Student: How does a binder cover a greasy patch of helix and strand while also satisfying the exposed backbone and positive charges around it? That is the problem at this site on peptide methionine sulfoxide reductase from Alphaproteobacteria.

The target reads: MSDRVEAFLAGLGRLPKGYSEGNHAGRRYGVTLAGSGDGRRRWLYAEELGGSGRISCNIYLDREGKALLRPCEMPLDKVIDFVLGFRAG

The starting nanobody reads: EVQLVESGGGLVQPGRSLTLSCAASGFTISTNSMGWYRQAPGKQRELVALIARGVTLYADSVKGRFTISRDNAKNSIYLQMNSLRPEDTALYYCAKLGYRDTTEIVLTAKYWGQGTQVTVSS

Folding the sequences together gives this model.
Amino acid sequence: MSDRVEAFLAGLGRLPKGYSEGNHAGRRYGVTLAGSGDGRRRWLYAEELGGSGRISCNIYLDREGKALLRPCEMPLDKVIDFVLGFRAG
Amino acid sequence: EVQLVESGGGLVQPGRSLTLSCAASGFTISTNSMGWYRQAPGKQRELVALIARGVTLYADSVKGRFTISRDNAKNSIYLQMNSLRPEDTALYYCAKLGYRDTTEIVLTAKYWGQGTQVTVSS
């Protein structure tokens, strides 16, 4: 049972739309939660301010009608851990 | 026991609106991902809209016309359907989604309601 996925989805729901800043693991990040105007796609980006940390994840419907949250060139756990530990502000 | 009961379907003229409702029991909708699907005669069931906590997604065919929402106090989700077209004619199903998480998170329907018929015709 992966309570982490449910907590991750809840964490996504708490993020401000658009750009925001906050802390993760003692480091400062700029985070963007954006989407197409019609609601078909969303994406999550984060950049460490003054460092090299990055998060990238796409959220979309595939051709078979399945909803996917797919990291961009990074492990899923990295994206989950970021969202679980990020504090806006 | 998971139960999903759809309502609000009917016969409407093109260009009009309908609101579908889905009452859930046996689980708490606020901590789950939910979706609306539809199936026209002779076609495969297709995802129309989903809500995963605070994230919503819509199929291309309904973008800008349909809105999914939920009311946690009533343990229900809704589908507001505006500017209805004959192509929207289908049996509409409420679904409770599950997920698999390996290299990505995939959300798929695990439990279905019985459906409510929407017919758009002059």
């Amino acid at each position: 049972m992966s309570d982490r996925v449910e907590a991750f989805l809840a964490g996504l729901g708490r993020l401000p739309k658009g750009y925001s800043e906050g802390n993760h693991a003692g480091r400062r990040y700029g985070v963007t939660l954006a989407g197409s105007g019609d609601g078909r796609r969303r994406w999550l980006y984060a950049e460490e301010l003054g460092g090299s940390g990055r998060i990238s994840c796409n959220i979309y419907l595939d051709r078979e009608g399945k909803a996917l949250l797919r990291p961009c060139e990074m492990p899923l756990d990295k994206v989950i851990d970021f969202v679980l530990g990020f504090r806006a502000g | 026991e998971v139960q999903l009961v759809e309502s609000g379907g009917g016969l409407v003229q093109p260009g009009r609106s309908l609101t579908l409702s889905c009452a859930a029991s046996g689980f708490t909708i606020s901590t789950n991902s939910m979706g609306w699907y539809r199936q026209a005669p002779g076609k495969q069931r297709e995802l129309v809209a989903l809500i995963a906590r605070g994230v919503t997604l819509y199929a291309d065919s309904v973008k800008g016309r349909f809105t999914i929402s939920r009311d946690n106090a009533k343990n229900s989700i809704y589908l507001q359907m505006n500017s209805l077209r004959p192509e929207d004619t289908a049996l509409y199903y409420c679904a409770k989604l599950g997920y698999r998480d390996t290299t990505e998170i995939v959300l798929t329907a695990k439990y279905w309601g019985q459906g409510t018929q929407v017919t758009v015709s002059s």

Tutor: We can compare mutants, each against the parent, meaning the best design so far. All structures and binding effects here come from computation, with nothing measured. Numbering runs sequentially along each chain, without an antibody scheme, and swaps are always in the binder.

Student: Binder S33, in CDR1, only grazes target L9. Is S33V bad news for predicted binding?

Tutor: Yes, it's bad news. The mutant has no reliable placement on the target, so its contacts can't tell us why. Perhaps a branched side chain is too bulky here.

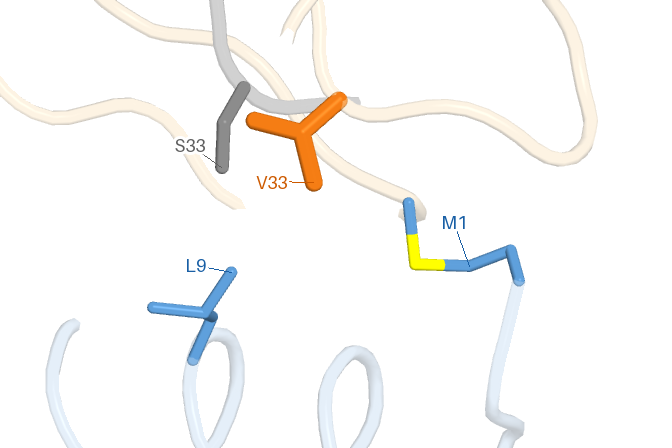
S33V is shown near target M1 and L9, with the old side chain gray, the new one orange and target residues blue. These views use one predicted model apiece and draw its polar contacts as dashes; the description keeps to bonds found in a majority of the models.

Student: Does S33R, replacing that same serine beside target L9, strengthen or weaken the complex?

Tutor: It is predicted to weaken it, again without a trustworthy structure. Greasy and charged replacements both lose, which suggests that serine's small size matters.

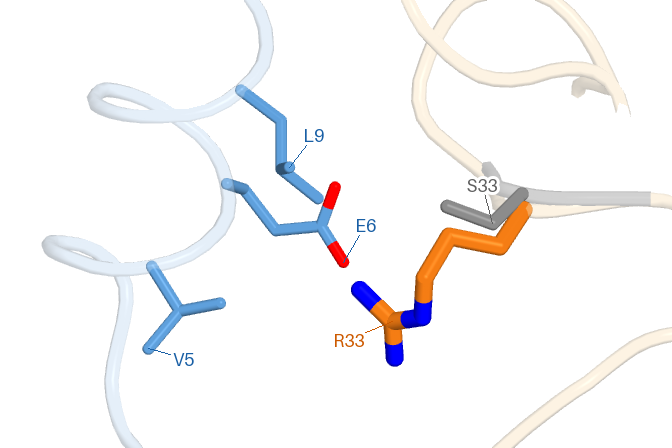
S33R is laid onto the parent's pose near target V5, E6 and L9.

Student: In CDR3, binder I105 nestles against target V5, F8, L69 and L76, and pairs its backbone with that of L69. Gain, loss or no change from I105V?

Tutor: A predicted loss, with no dependable pose. Valine is one carbon smaller and may leave this hydrophobic pocket underfilled.

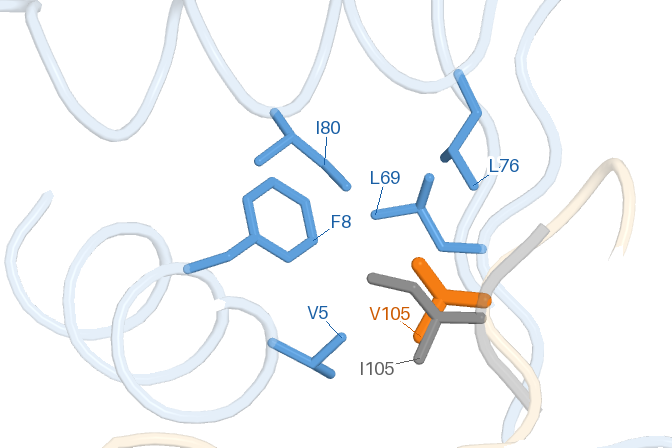
I105V is shown among target V5, F8, L69 and L76.

Student: Binder D101, also in CDR3, rests on target V5. Is the D101V mutant predicted to bind less well than the parent?

Tutor: No, far better binding is predicted, and this mutant becomes the parent. V101 contacts target M1 instead. The likely benefit is removing a carboxylate from greasy surroundings, where shedding its water is costly.

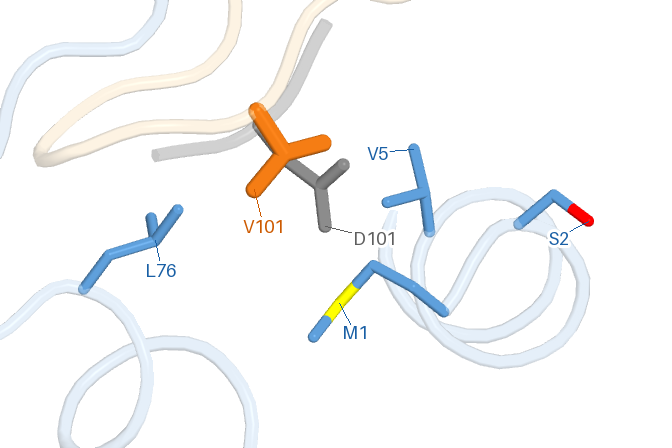
D101V is shown near target M1, S2, V5 and L76.

Student: Return to binder I105, in its pocket by target F8 and L69. Say what I105F does to the interaction.

Tutor: It loosens the predicted interaction greatly, and no convincing complex emerges. A rigid ring may be too wide for the space that isoleucine fills.

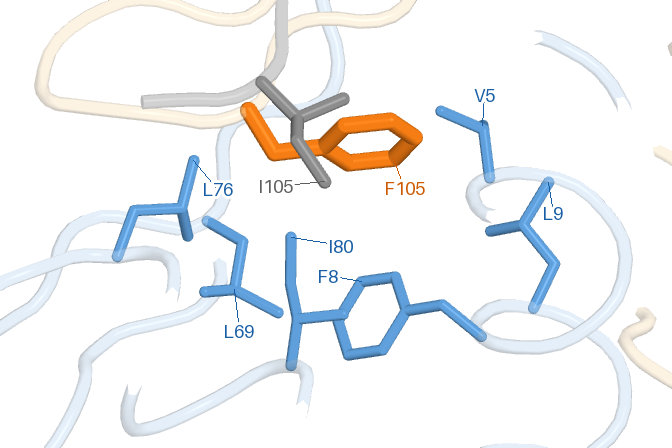
I105F is shown among target V5, F8, L9, L69 and L76.

Student: Binder V101 now touches target M1. How does V101F affect recognition of the target?

Tutor: Predicted recognition suffers badly, leaving the binder's placement uncertain. Greasiness alone seems insufficient: with valine ahead of both aspartate and phenylalanine, the position probably prefers something compact as well as nonpolar.

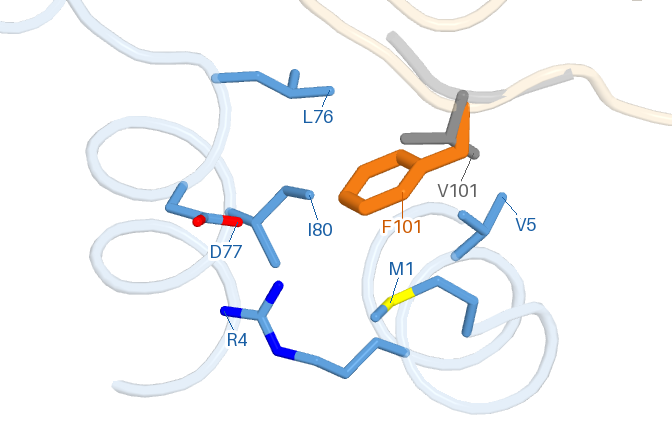
V101F is shown near target M1, R4, V5 and L76.

Student: In CDR2, binder L57 lies against target R41, I59, Y60 and L61. Is L57I bad news?

Tutor: Yes, weaker binding is predicted. I57 retains target I59 and L61 but loses R41 and Y60. Binder T108 gains contact with target K66, while binder R53 and Y58 lose their hydrogen bonds to the backbones of target E6 and G39. Branching nearer the backbone may shift how the loop sits.

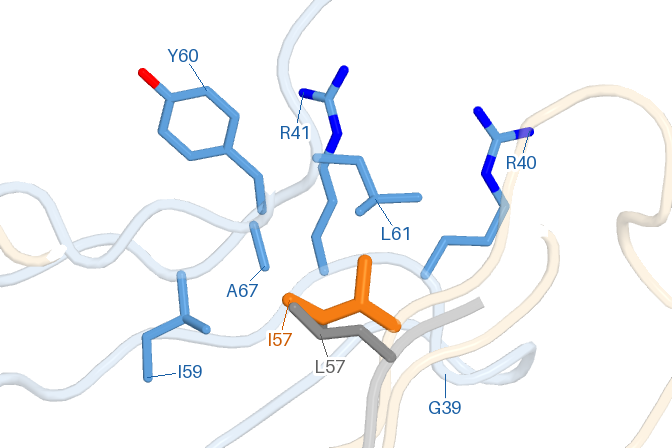
L57I is shown beside target R41, I59, Y60 and L61.

Student: Nearby, binder V55 touches target L12. Does V55F strengthen or weaken the complex?

Tutor: It strengthens the modelled complex and is carried forward. F55 keeps target L12 and reaches R42, I59 and L69. Binder T56 gains hydrogen bonds to target R42, though binder R53 loses its bond to target E6. The ring probably fills space between helix and strands that valine cannot span.

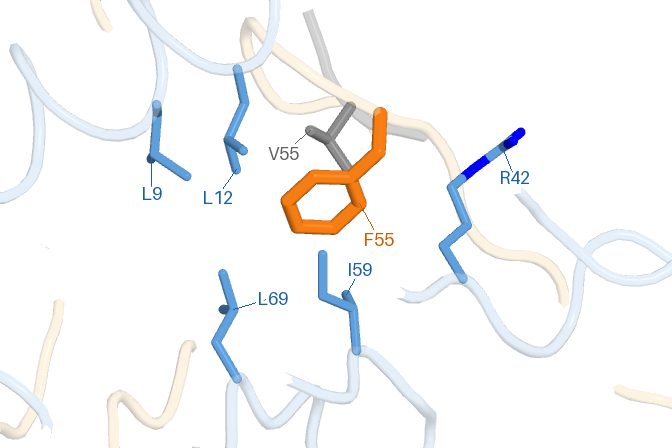
V55F is shown among target L12, R42, I59 and L69.

Student: With binder F55 against target L12, R42, I59 and L69, is it gain, loss or no change from F55Y?

Tutor: A large computed loss. Y55 keeps the other contacts but loses target L69. Its hydroxyl may be forced into a nonpolar recess with no hydrogen-bond partner.

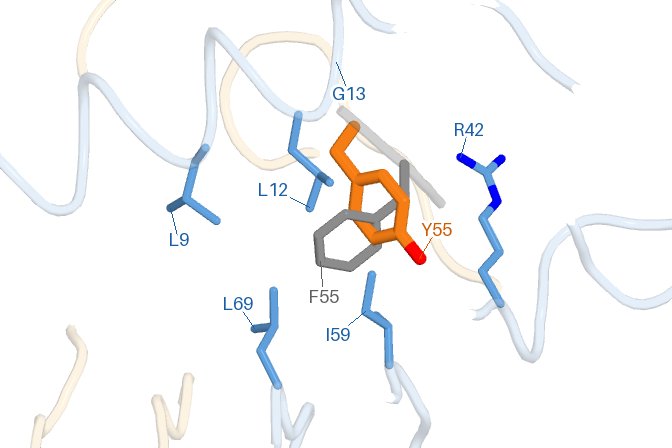
F55Y is shown among target L12, R42, I59 and L69.

Student: Binder I105 still contacts target V5, F8, L69 and L76. With F55 in the parent, is the I105F mutant expected to bind less well?

Tutor: Yes, much weaker binding is expected. F105 keeps the backbone bond to target L69 but trades F8 for L9. Binder F55 also picks up target L9 while losing R42, I59 and L69, and binder T108 gains target K66. The two rings may be competing for adjoining space, although phenylalanine at 105 also fares badly without F55.

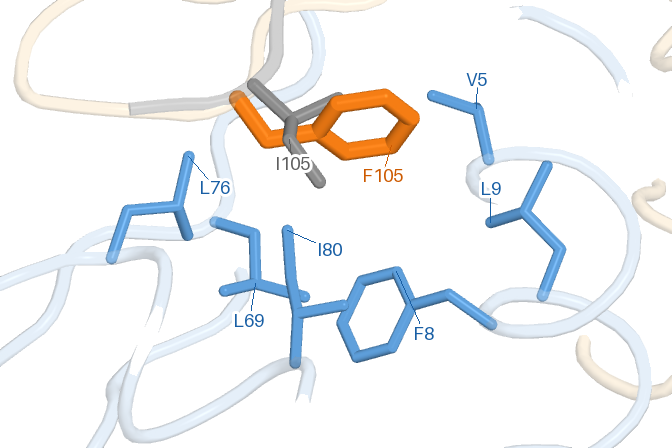
I105F is shown with target V5, F8, L9, L69 and L76.

Student: In this parent, binder L57 meets target R40, R41, Y60 and L61. Say what L57V does to the interaction.

Tutor: It is expected to loosen it severely. V57 reaches only target L61. Binder F55 exchanges target L69 for L9, and binder T56 and Y58 each lose a hydrogen bond, to target R42 and G39 respectively. Valine seems too short to keep CDR2 seated.

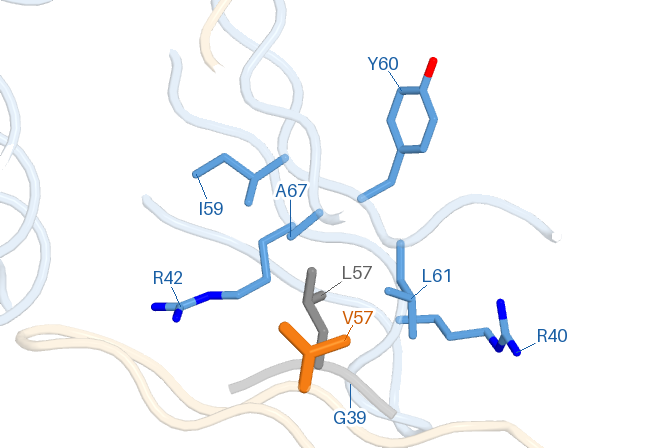
L57V is shown near target R40, I59, Y60 and L61.

Student: Next door, binder Y58 leans on target G39, and their backbones share a hydrogen bond. Help me understand the effect of Y58F on recognition.

Tutor: Predicted recognition looks essentially the same, so the parent stays. F58 preserves those interactions, suggesting that the hydroxyl contributes little.

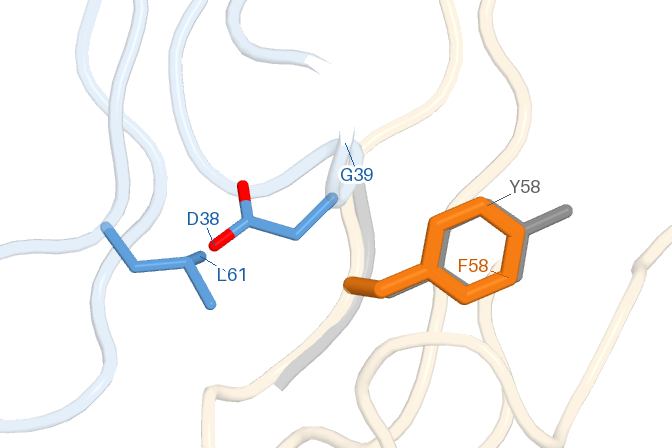
Y58F is shown near target D38, G39 and L61.

Student: Is I105E bad news, given the isoleucine's contacts with target V5, F8, L69 and L76?

Tutor: Yes, very bad news for predicted binding, and no credible arrangement results. Burying a negative charge among those hydrocarbon side chains would probably be expensive.

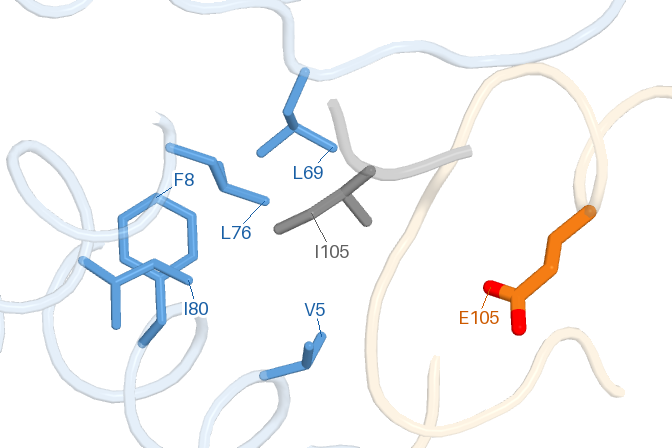
I105E is laid onto the parent's pose among target V5, F8, L69 and L76.

Student: Binder V106 sits against target K66 and L68. Does V106I strengthen or weaken the complex?

Tutor: It does neither appreciably in the prediction, and valine stays. I106 touches the same residues, so the extra carbon apparently finds little more to cover.

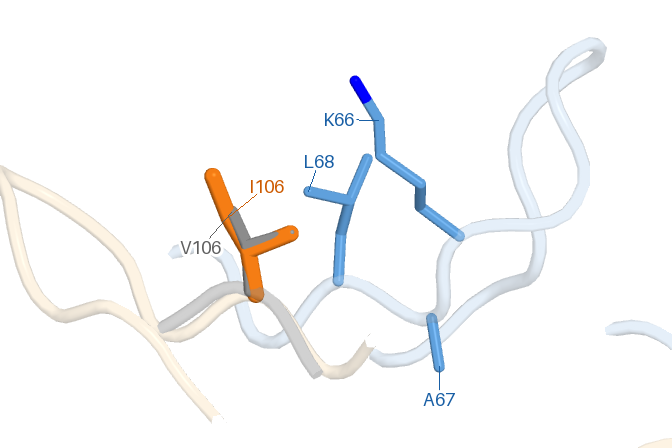
V106I is shown beside target K66, A67 and L68.

Student: Binder E104 contacts target L68 and forms a salt bridge with target R70. Gain, loss or no change from E104W?

Tutor: A predicted loss. W104 still lies against target R70, but the salt bridge and L68 contact disappear. Binder T108 gains target K66, yet neither that nor the larger ring seems to repay the lost charge pairing.

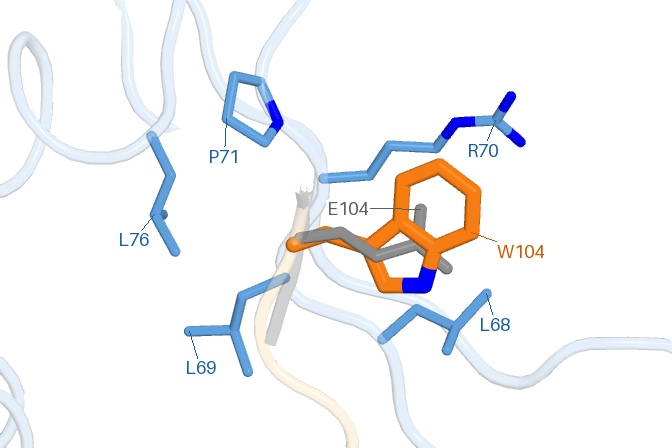
E104W is shown near target L68, R70 and P71.

Student: Back at binder L57, against target R40, R41, Y60 and L61, is the L57N mutant predicted to bind less well?

Tutor: Yes, far weaker binding is predicted. N57 holds only target L61. Binder F55 loses target I59 and L69, and binder T56 loses a hydrogen bond to target R42, while binder Y37 and R53 gain contacts with target G65 and E6, respectively. A shorter, polar side chain probably cannot reproduce leucine's packing, letting the interface shift.

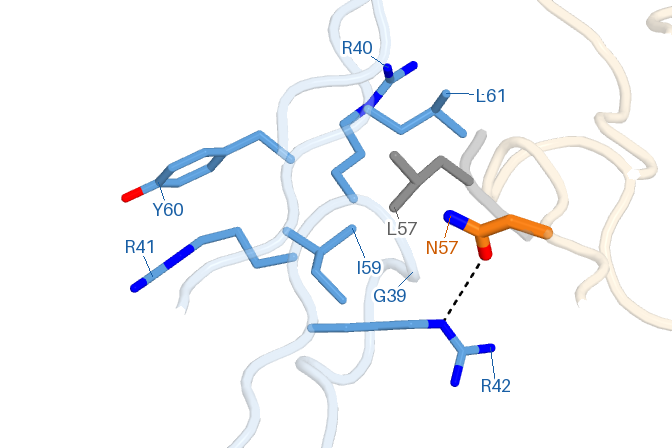
L57N is shown near target R40, R41, Y60 and L61.

Student: Binder R53, in CDR2, rests against L9 and A10 on the target's helix. Say what R53P does to the interaction.

Tutor: It tightens the predicted interaction, making this mutant the parent. P53 touches the same residues, so the contacts don't explain the gain. Proline may help by stiffening the loop in a suitable shape.

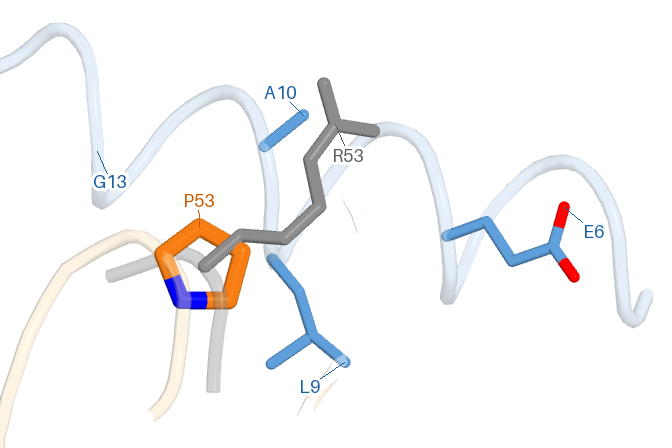
R53P is shown beside target E6, L9, A10 and G13.

Student: Which design comes out best overall?

Tutor: The one carrying D101V, V55F and R53P. It is predicted to bind far better than the start, and its interface is modelled with confidence.

Its sequence is: EVQLVESGGGLVQPGRSLTLSCAASGFTISTNSMGWYRQAPGKQRELVALIAPGFTLYADSVKGRFTISRDNAKNSIYLQMNSLRPEDTALYYCAKLGYRVTTEIVLTAKYWGQGTQVTVSS

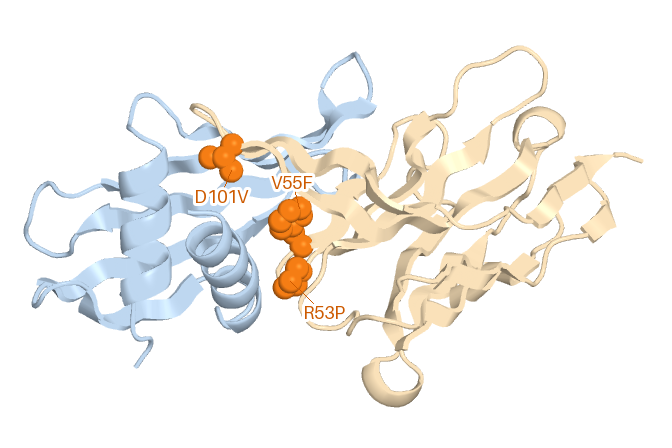
The whole final complex is shown with the target pale blue, the binder pale orange and the side chains that differ from the start as orange spheres.

Student: What does this target want from a binder, then?

Tutor: The predictions favor closely fitted hydrophobic side chains at the center: binder F55 between helix and strands, L57 along the strands around target Y60 and L61, and I105 in the pocket by target F8 and L69. They also favor compact, nonpolar valine at binder position 101, although it makes no clear contact in the final model, along with proline at 53 and small serine at 33.

Around that center, binder E104 and D60 pair with target R70 and R40, though only E104 is probed by a swap. The backbones of binder Y58, I105 and L107 hydrogen-bond to those of target G39, L69 and A67. Binder positions 58 and 106 tolerate the conservative swaps tried.

The predictions disfavor enlarging binder residue 33, adding a hydroxyl to the ring at 55, placing a ring at 101 or trading the acid at 104 for bulk. They also disfavor a shorter, differently branched or polar side chain at 57, and a smaller, aromatic or acidic one at 105. Hydrophobic groups appear to help here only when their shape fits.